Engineer: The binder covers a patch of strands and bordering loops on the target, a bacteriocin from Streptococcus.

The target sequence is MIKSNLYKKVYKIVYIIDFSELEQEPLFNNKFQEIGEWFTNSGKRWICSSILSPDDFKSYILKNVKITDGAKIKFFKDYFPISTNSEIEF

The starting design, a 78-residue minibinder, is QYFTEDYYKFARAYDAVKYFADDPNLSEKMLELIAKIAYDSAKKIGDKKIIKMLVDFLEKNKGSKFYFLYEKLKPLLN

Folding the sequences together gives this model.
Amino acid sequence: MIKSNLYKKVYKIVYIIDFSELEQEPLFNNKFQEIGEWFTNSGKRWICSSILSPDDFKSYILKNVKITDGAKIKFFKDYFPISTNSEIEF
Amino acid sequence: QYFTEDYYKFARAYDAVKYFADDPNLSEKMLELIAKIAYDSAKKIGDKKIIKMLVDFLEKNKGSKFYFLYEKLKPLLN
């Protein structure tokens, strides 16, 4: 498989951050643009395509969102290439 | 808003289009599936900023097997 030479394209994972168990979702910070391409960044579910591994993505979000109940934040991913809908919690 | 699932589908289709843009081994069946998901989800979300991300990529990749999707998506930006 040959990847396009569109800059430094690498394998990306689509992540969902679910804030539904929180009383108030955090505000998006423009710094978060550094870790990927965001498709939603407000409300109860944020969606980001990122080159970060699941562990690195989760760690980054937990460190940089300003909330006390980090354990209530849920993280989901899907694998690549595209298939039927599946959200895999990690 | 309750368009989160369609944004998720669009994000996955967007990544798939970029990943397979110049892949000579991509099957016609998979090409059509990815393109259908991209178009259907784009129509449902109606978010021009997000749809434009894929349109801009396709505009720069006229040689891709996915270029026909550019012509289908571009009208959604008007």

How do they meet?

Analyst: Mostly through the binder's first helix, which lies across a hydrophobic patch of target V14, I16, F39 and I47 and reaches the charged target residues E37 and D78. All structures here are models, and each verdict on whether binding rises, falls or holds is computed rather than measured.

Engineer: The first variant changes the binder's D15→T, in helix 1. What happens?

Analyst: Predicted binding is greatly improved. The aspartate sits near target E37, a like charge. Threonine keeps the hydrogen bond to target S49 and packs against target K12, and the benefit probably comes from ending the repulsion while preserving that bond. This becomes the working design.

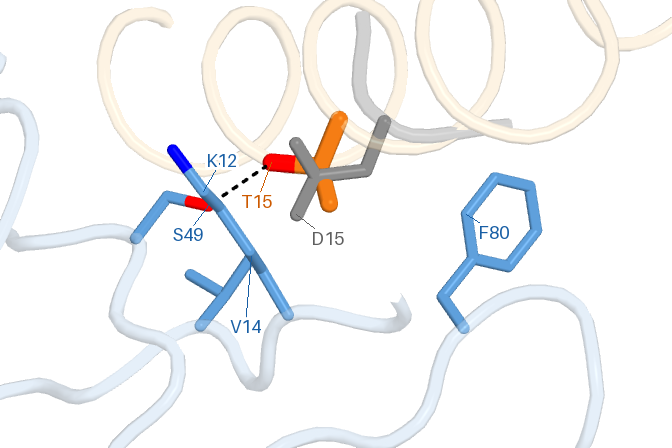
D15→T near target K12, V14 and S49, with the old side chain gray, the new one orange and target residues blue. These views use one predicted model apiece and draw its polar contacts as dashes; the text follows the consensus of the predictions, so the two can differ.

Engineer: What about E32→K and L33→K in helix 2, with M53→K in helix 3?

Analyst: They bring a predicted gain, and all three are kept. Binder position 32 stays clear of the target, K33 newly touches target S83, and K53 lies against target F39 as the methionine did. No single change can take the credit.

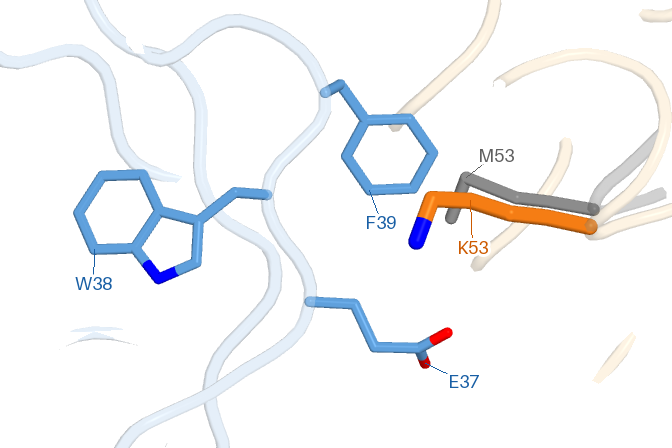
M53→K beside target E37, W38 and F39.

Engineer: And A11→I in helix 1?

Analyst: It is predicted to weaken binding sharply, leaving no reliable placement for the binder. The alanine rests against target F39, probably with too little room for a branched side chain.

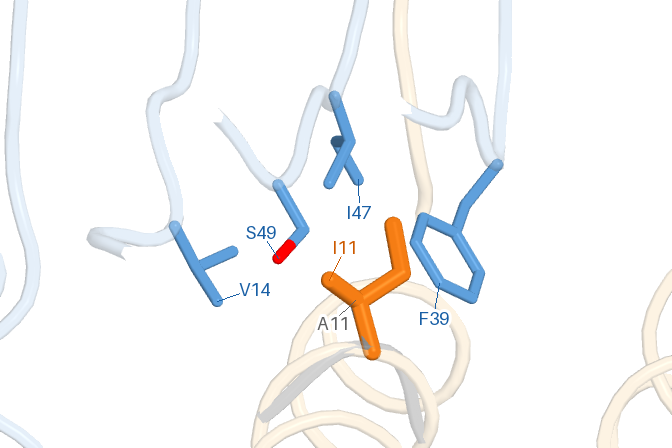
A11→I, overlaid on the working design's pose, among target V14, F39, I47 and S49.

Engineer: How does M30→G in helix 2 fare?

Analyst: The predicted loss is large, and the complex becomes uncertain. The methionine only grazes target P81, which explains little. Glycine may instead destabilize the helix or leave a hole in the binder's own packing.

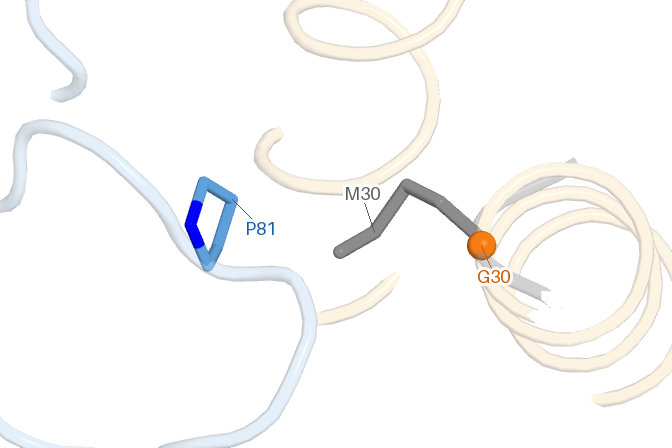
M30→G near target P81.

Engineer: Suppose we combine Y14→F, I34→T and I50→F, one in each helix?

Analyst: The predicted effect is strongly negative. The binder docks differently: positions 14 and 50 leave target F39 for I82, while position 34 moves the opposite way. Binder Y14's hydrogen bond to target E37 disappears too, though the blame cannot be apportioned.

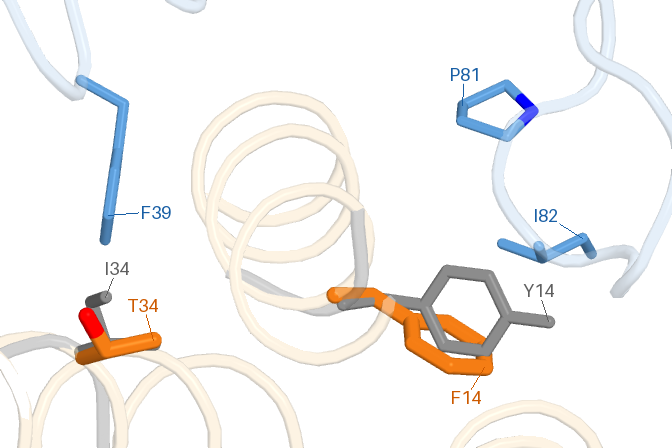
Y14→F and I34→T near target F39, P81 and I82, with the old binder overlaid on the variant's pose.

Engineer: Next come R12→K and A13→D in helix 1, plus G46→K in a loop.

Analyst: Predicted binding is greatly reduced, with no dependable pose. Binder R12 normally forms a salt bridge with target D78 and hydrogen bonds to the backbone of target Y79 and T84, a network lysine may struggle to copy. The aspartate also puts a charge near hydrophobic target I82. Binder G46 has no lasting target contact.

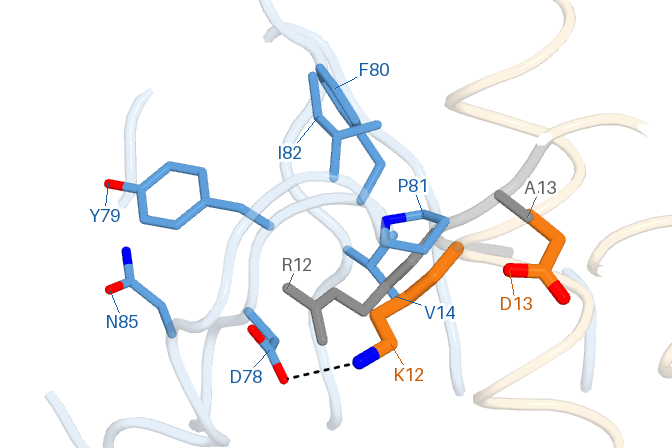
R12→K and A13→D near target V14, D78, Y79 and I82.

Engineer: What of Y8→F in helix 1 with I34→V?

Analyst: That pair is predicted to be harmful. Phenylalanine still covers target V14, I16 and I47, but valine only brushes target I82, where isoleucine packed. Binder D23 also loses a salt bridge to target K9. Either the missing hydroxyl or the shorter side chain could matter.

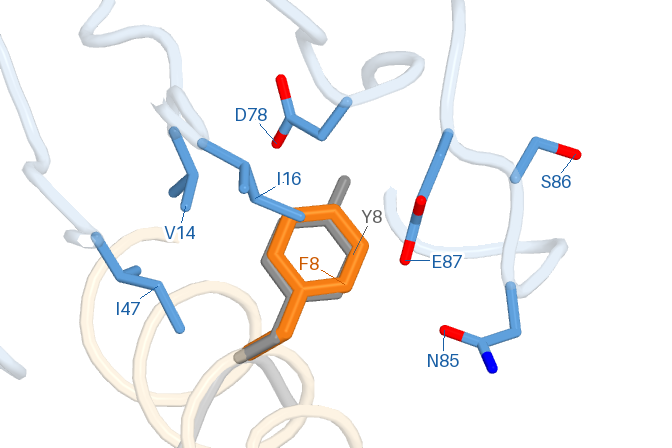
Y8→F among target V14, I16, I47, D78 and E87.

Engineer: And K33→I with I37→F, both in helix 2?

Analyst: Together they are predicted to strengthen binding, and both join the working design. Binder I33 makes only glancing contact, while F37 extends position 37's packing from target I82 to T84, so the ring plausibly covers this loop better. Binder Y8 also gains contact with target N85 and S86, and binder D22 replaces D23 as the partner of target K9.

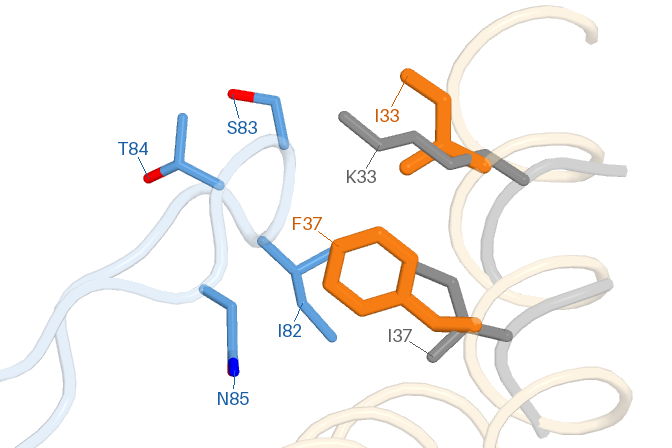
I37→F and K33→I along target I82, S83, T84 and N85.

Engineer: What do Y8→S, K9→A and Y19→F do to helix 1's grip?

Analyst: They give a large predicted loss. Binder Y8 spans the hydrophobic patch and hydrogen bonds to the backbone of target D78 and S86, whereas serine reaches only target I16 and I47. Binder position 9 lets go of target N85, and position 19 loses target V10 and a backbone hydrogen bond to target K9.

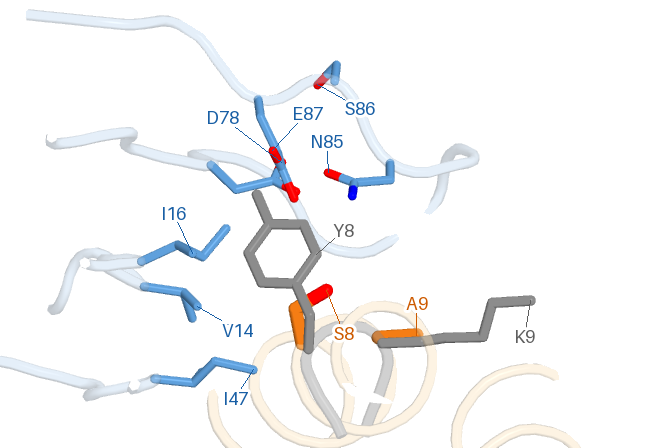
Y8→S and K9→A near target I16, I47, D78, N85 and S86.

Engineer: How about F10→Y, R12→K and T15→N in the same helix?

Analyst: The set is predicted to be very harmful. Binder Y10 stays on target F39, and N15 still bonds to target S49 but gives up threonine's packing. Lysine keeps the salt bridge to target D78 while losing target Y79 and I82, hinting that charge alone may not suffice there.

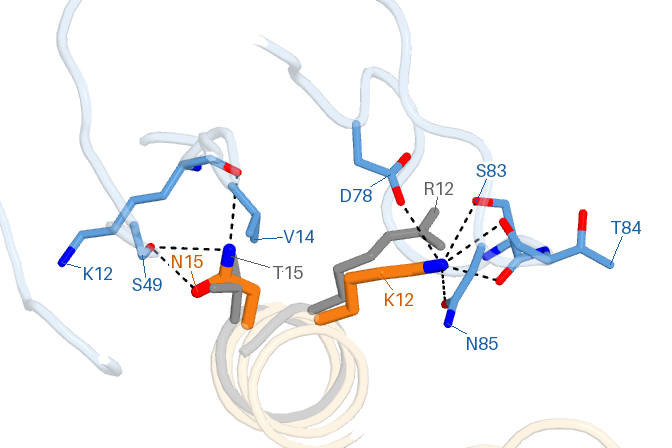
R12→K and T15→N near target K12, S49, D78 and T84.

Engineer: And Y8→L alone?

Analyst: Predicted binding drops steeply. Leucine holds only target I16 and I47, and both of tyrosine's backbone hydrogen bonds vanish. Being hydrophobic is apparently not enough; the site seems to need the ring's reach.

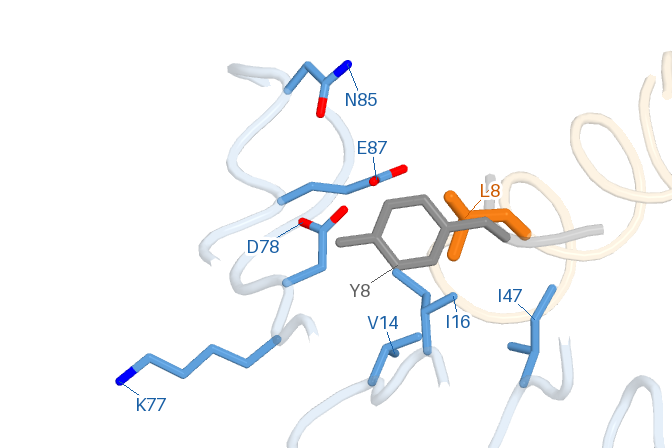
Y8→L among target V14, I16, I47, D78 and N85.

Engineer: What follows from A13→I in helix 1?

Analyst: A strongly negative predicted effect. Both residues merely skim target I82, but binder Y8 loses target N85 and binder R12 loses its bond to target T84. The extra bulk may nudge these neighbours out of position.

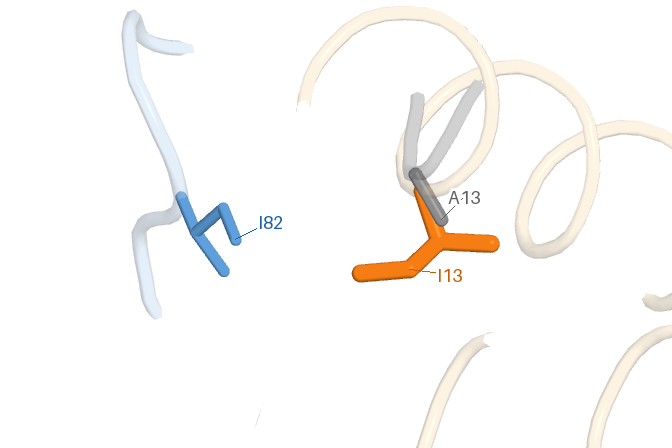
A13→I beside target I82.

Engineer: Take three adjacent changes: Y7→F, Y8→V and K9→Q.

Analyst: They are predicted to weaken binding greatly. Binder F7 still meets target T40, but Q9 leaves target N85, and valine, like serine and leucine, retains only target I16 and I47. Binder R12 loses both backbone hydrogen bonds as well.

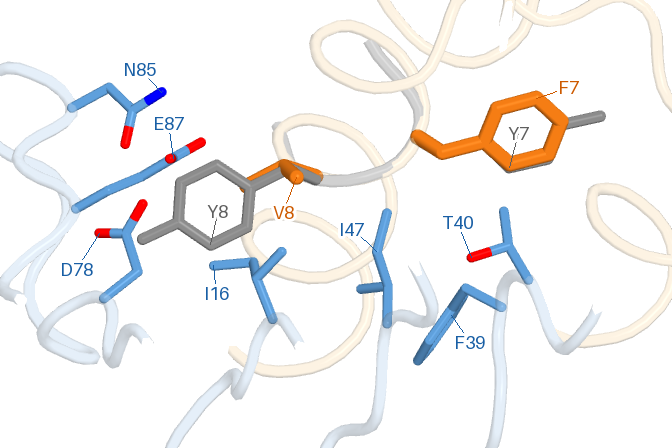
Y8→V and Y7→F near target I16, F39, T40 and I47.

Engineer: What about T15→F and F20→Y in helix 1, with I33→K?

Analyst: Predicted binding is much reduced. The binder shifts as F15 spreads over target V14, E37 and F39 without threonine's bond to S49. Binder Y20 hardly reaches target F80, and position 33 stays marginal. The ring at 15 may be too big for the original fit.

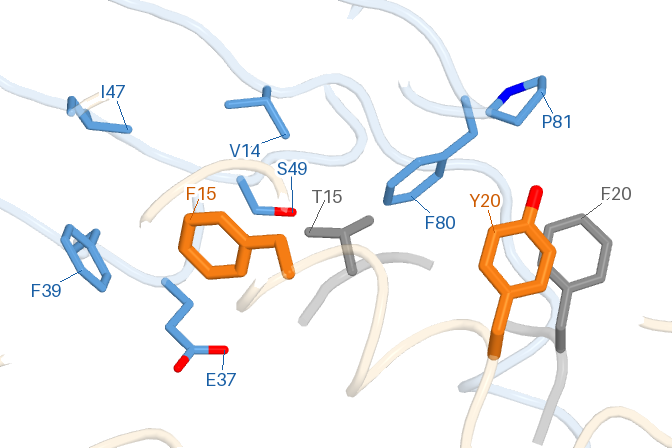
T15→F and F20→Y near target V14, E37, F39, S49 and F80.

Engineer: And D22→Y, in the loop after helix 1?

Analyst: Predicted binding is essentially unchanged. The salt bridge to target K9 goes, but the new ring packs on target Y7 and binder D23 takes over the bridge, which may compensate. The working design keeps D22.

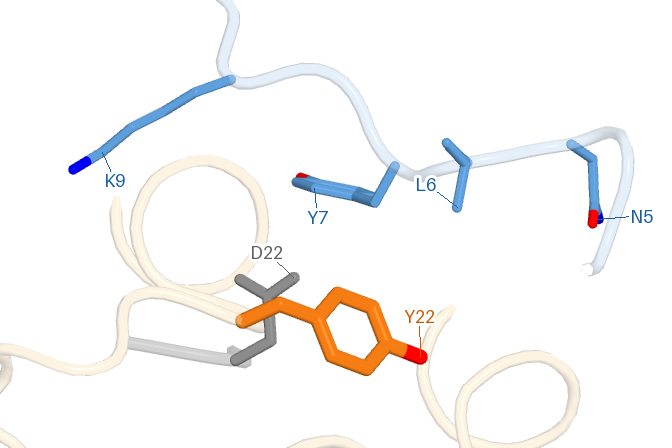
D22→Y near target N5, L6, Y7 and K9.

Engineer: How do F10→L, R12→Y and D22→Q fare together?

Analyst: The predicted loss is severe, and no trustworthy pose emerges. The changes remove the binder's ring on target F39 and its charges facing target D78 and K9. Since position 22 tolerates tyrosine, the other two are likelier causes.

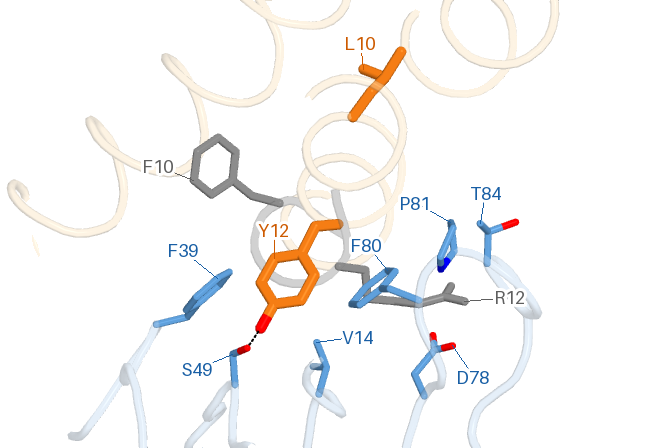
R12→Y and F10→L near target V14, F39 and D78.

Engineer: What does F37→N do?

Analyst: It is predicted to be harmful. The small, polar asparagine makes no sustained contact where the ring covered target I82 and T84, supporting the idea that hydrophobic packing there helps.

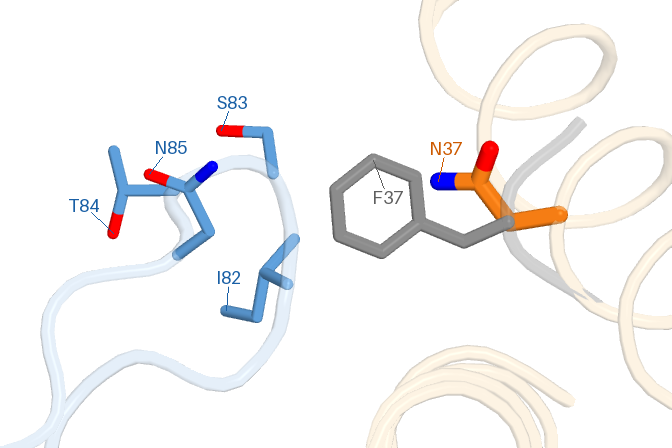
F37→N beside target I82, S83, T84 and N85.

Engineer: And T4→S with F10→Y, in helix 1?

Analyst: Predicted binding falls a long way. Serine only grazes target R45, where threonine packed, while tyrosine stays on target F39. Such modest differences do not explain the size of the drop.

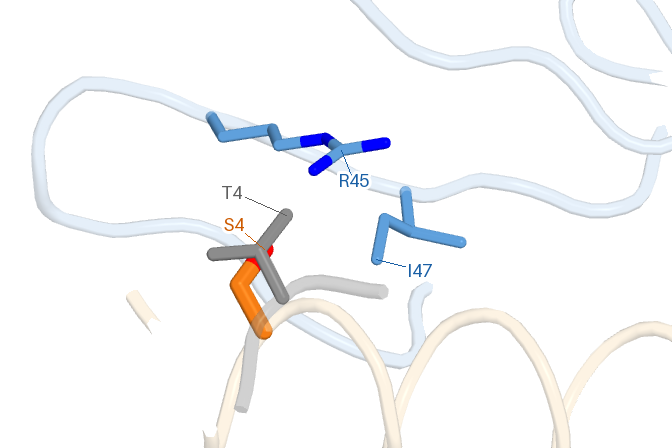
T4→S near target R45 and I47.

Engineer: What happens with R12→H alone?

Analyst: The predicted effect is heavily negative. Histidine still packs on target V14, D78 and I82, but forms neither the salt bridge nor the backbone hydrogen bonds. Arginine's long, charged side chain, with its several hydrogen-bond donors, seems necessary to do both jobs.

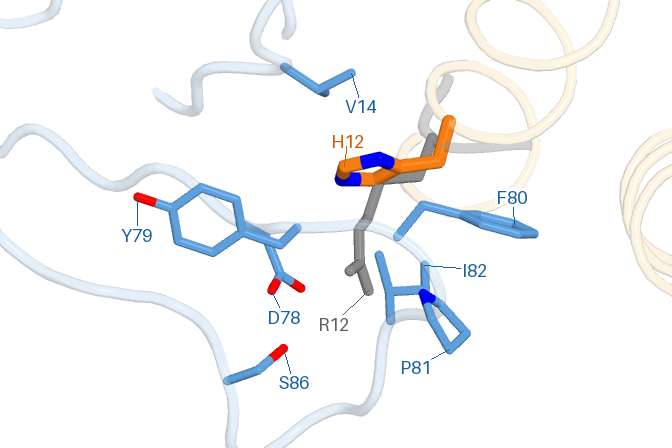
R12→H among target V14, D78, Y79 and I82.

Engineer: So which design comes out best?

Analyst: The one carrying D15→T, E32→K, L33→I, I37→F and M53→K. Its predicted binding is greatly improved over the start, and its interface is modelled with confidence.

Its sequence is QYFTEDYYKFARAYTAVKYFADDPNLSEKMLKIIAKFAYDSAKKIGDKKIIKKLVDFLEKNKGSKFYFLYEKLKPLLN

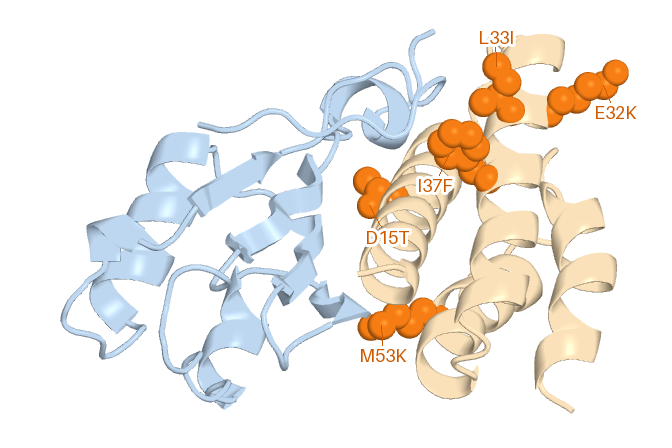
The whole final complex, with the target pale blue, the binder pale orange and side chains that differ from the start as orange spheres.

Engineer: What does this target want from a binder?

Analyst: The predictions favor a first helix anchored by tyrosine at 8, spanning target V14, I16 and I47 and bonding to nearby backbone, and arginine at 12, paired with target D78. They favor a small, neutral hydrogen-bonding residue at binder 15, facing target S49, alanines at 11 and 13, and phenylalanine at 37 over target I82 and T84. Binder T4, F10, Y14 and I34 look worth keeping, though they change only in combinations, while loop position 22 has some freedom. The predictions argue against a negative charge at binder 15 beside target E37, added bulk at 11 or 13, glycine at 30, and shorter substitutes for the anchors at 8 and 12.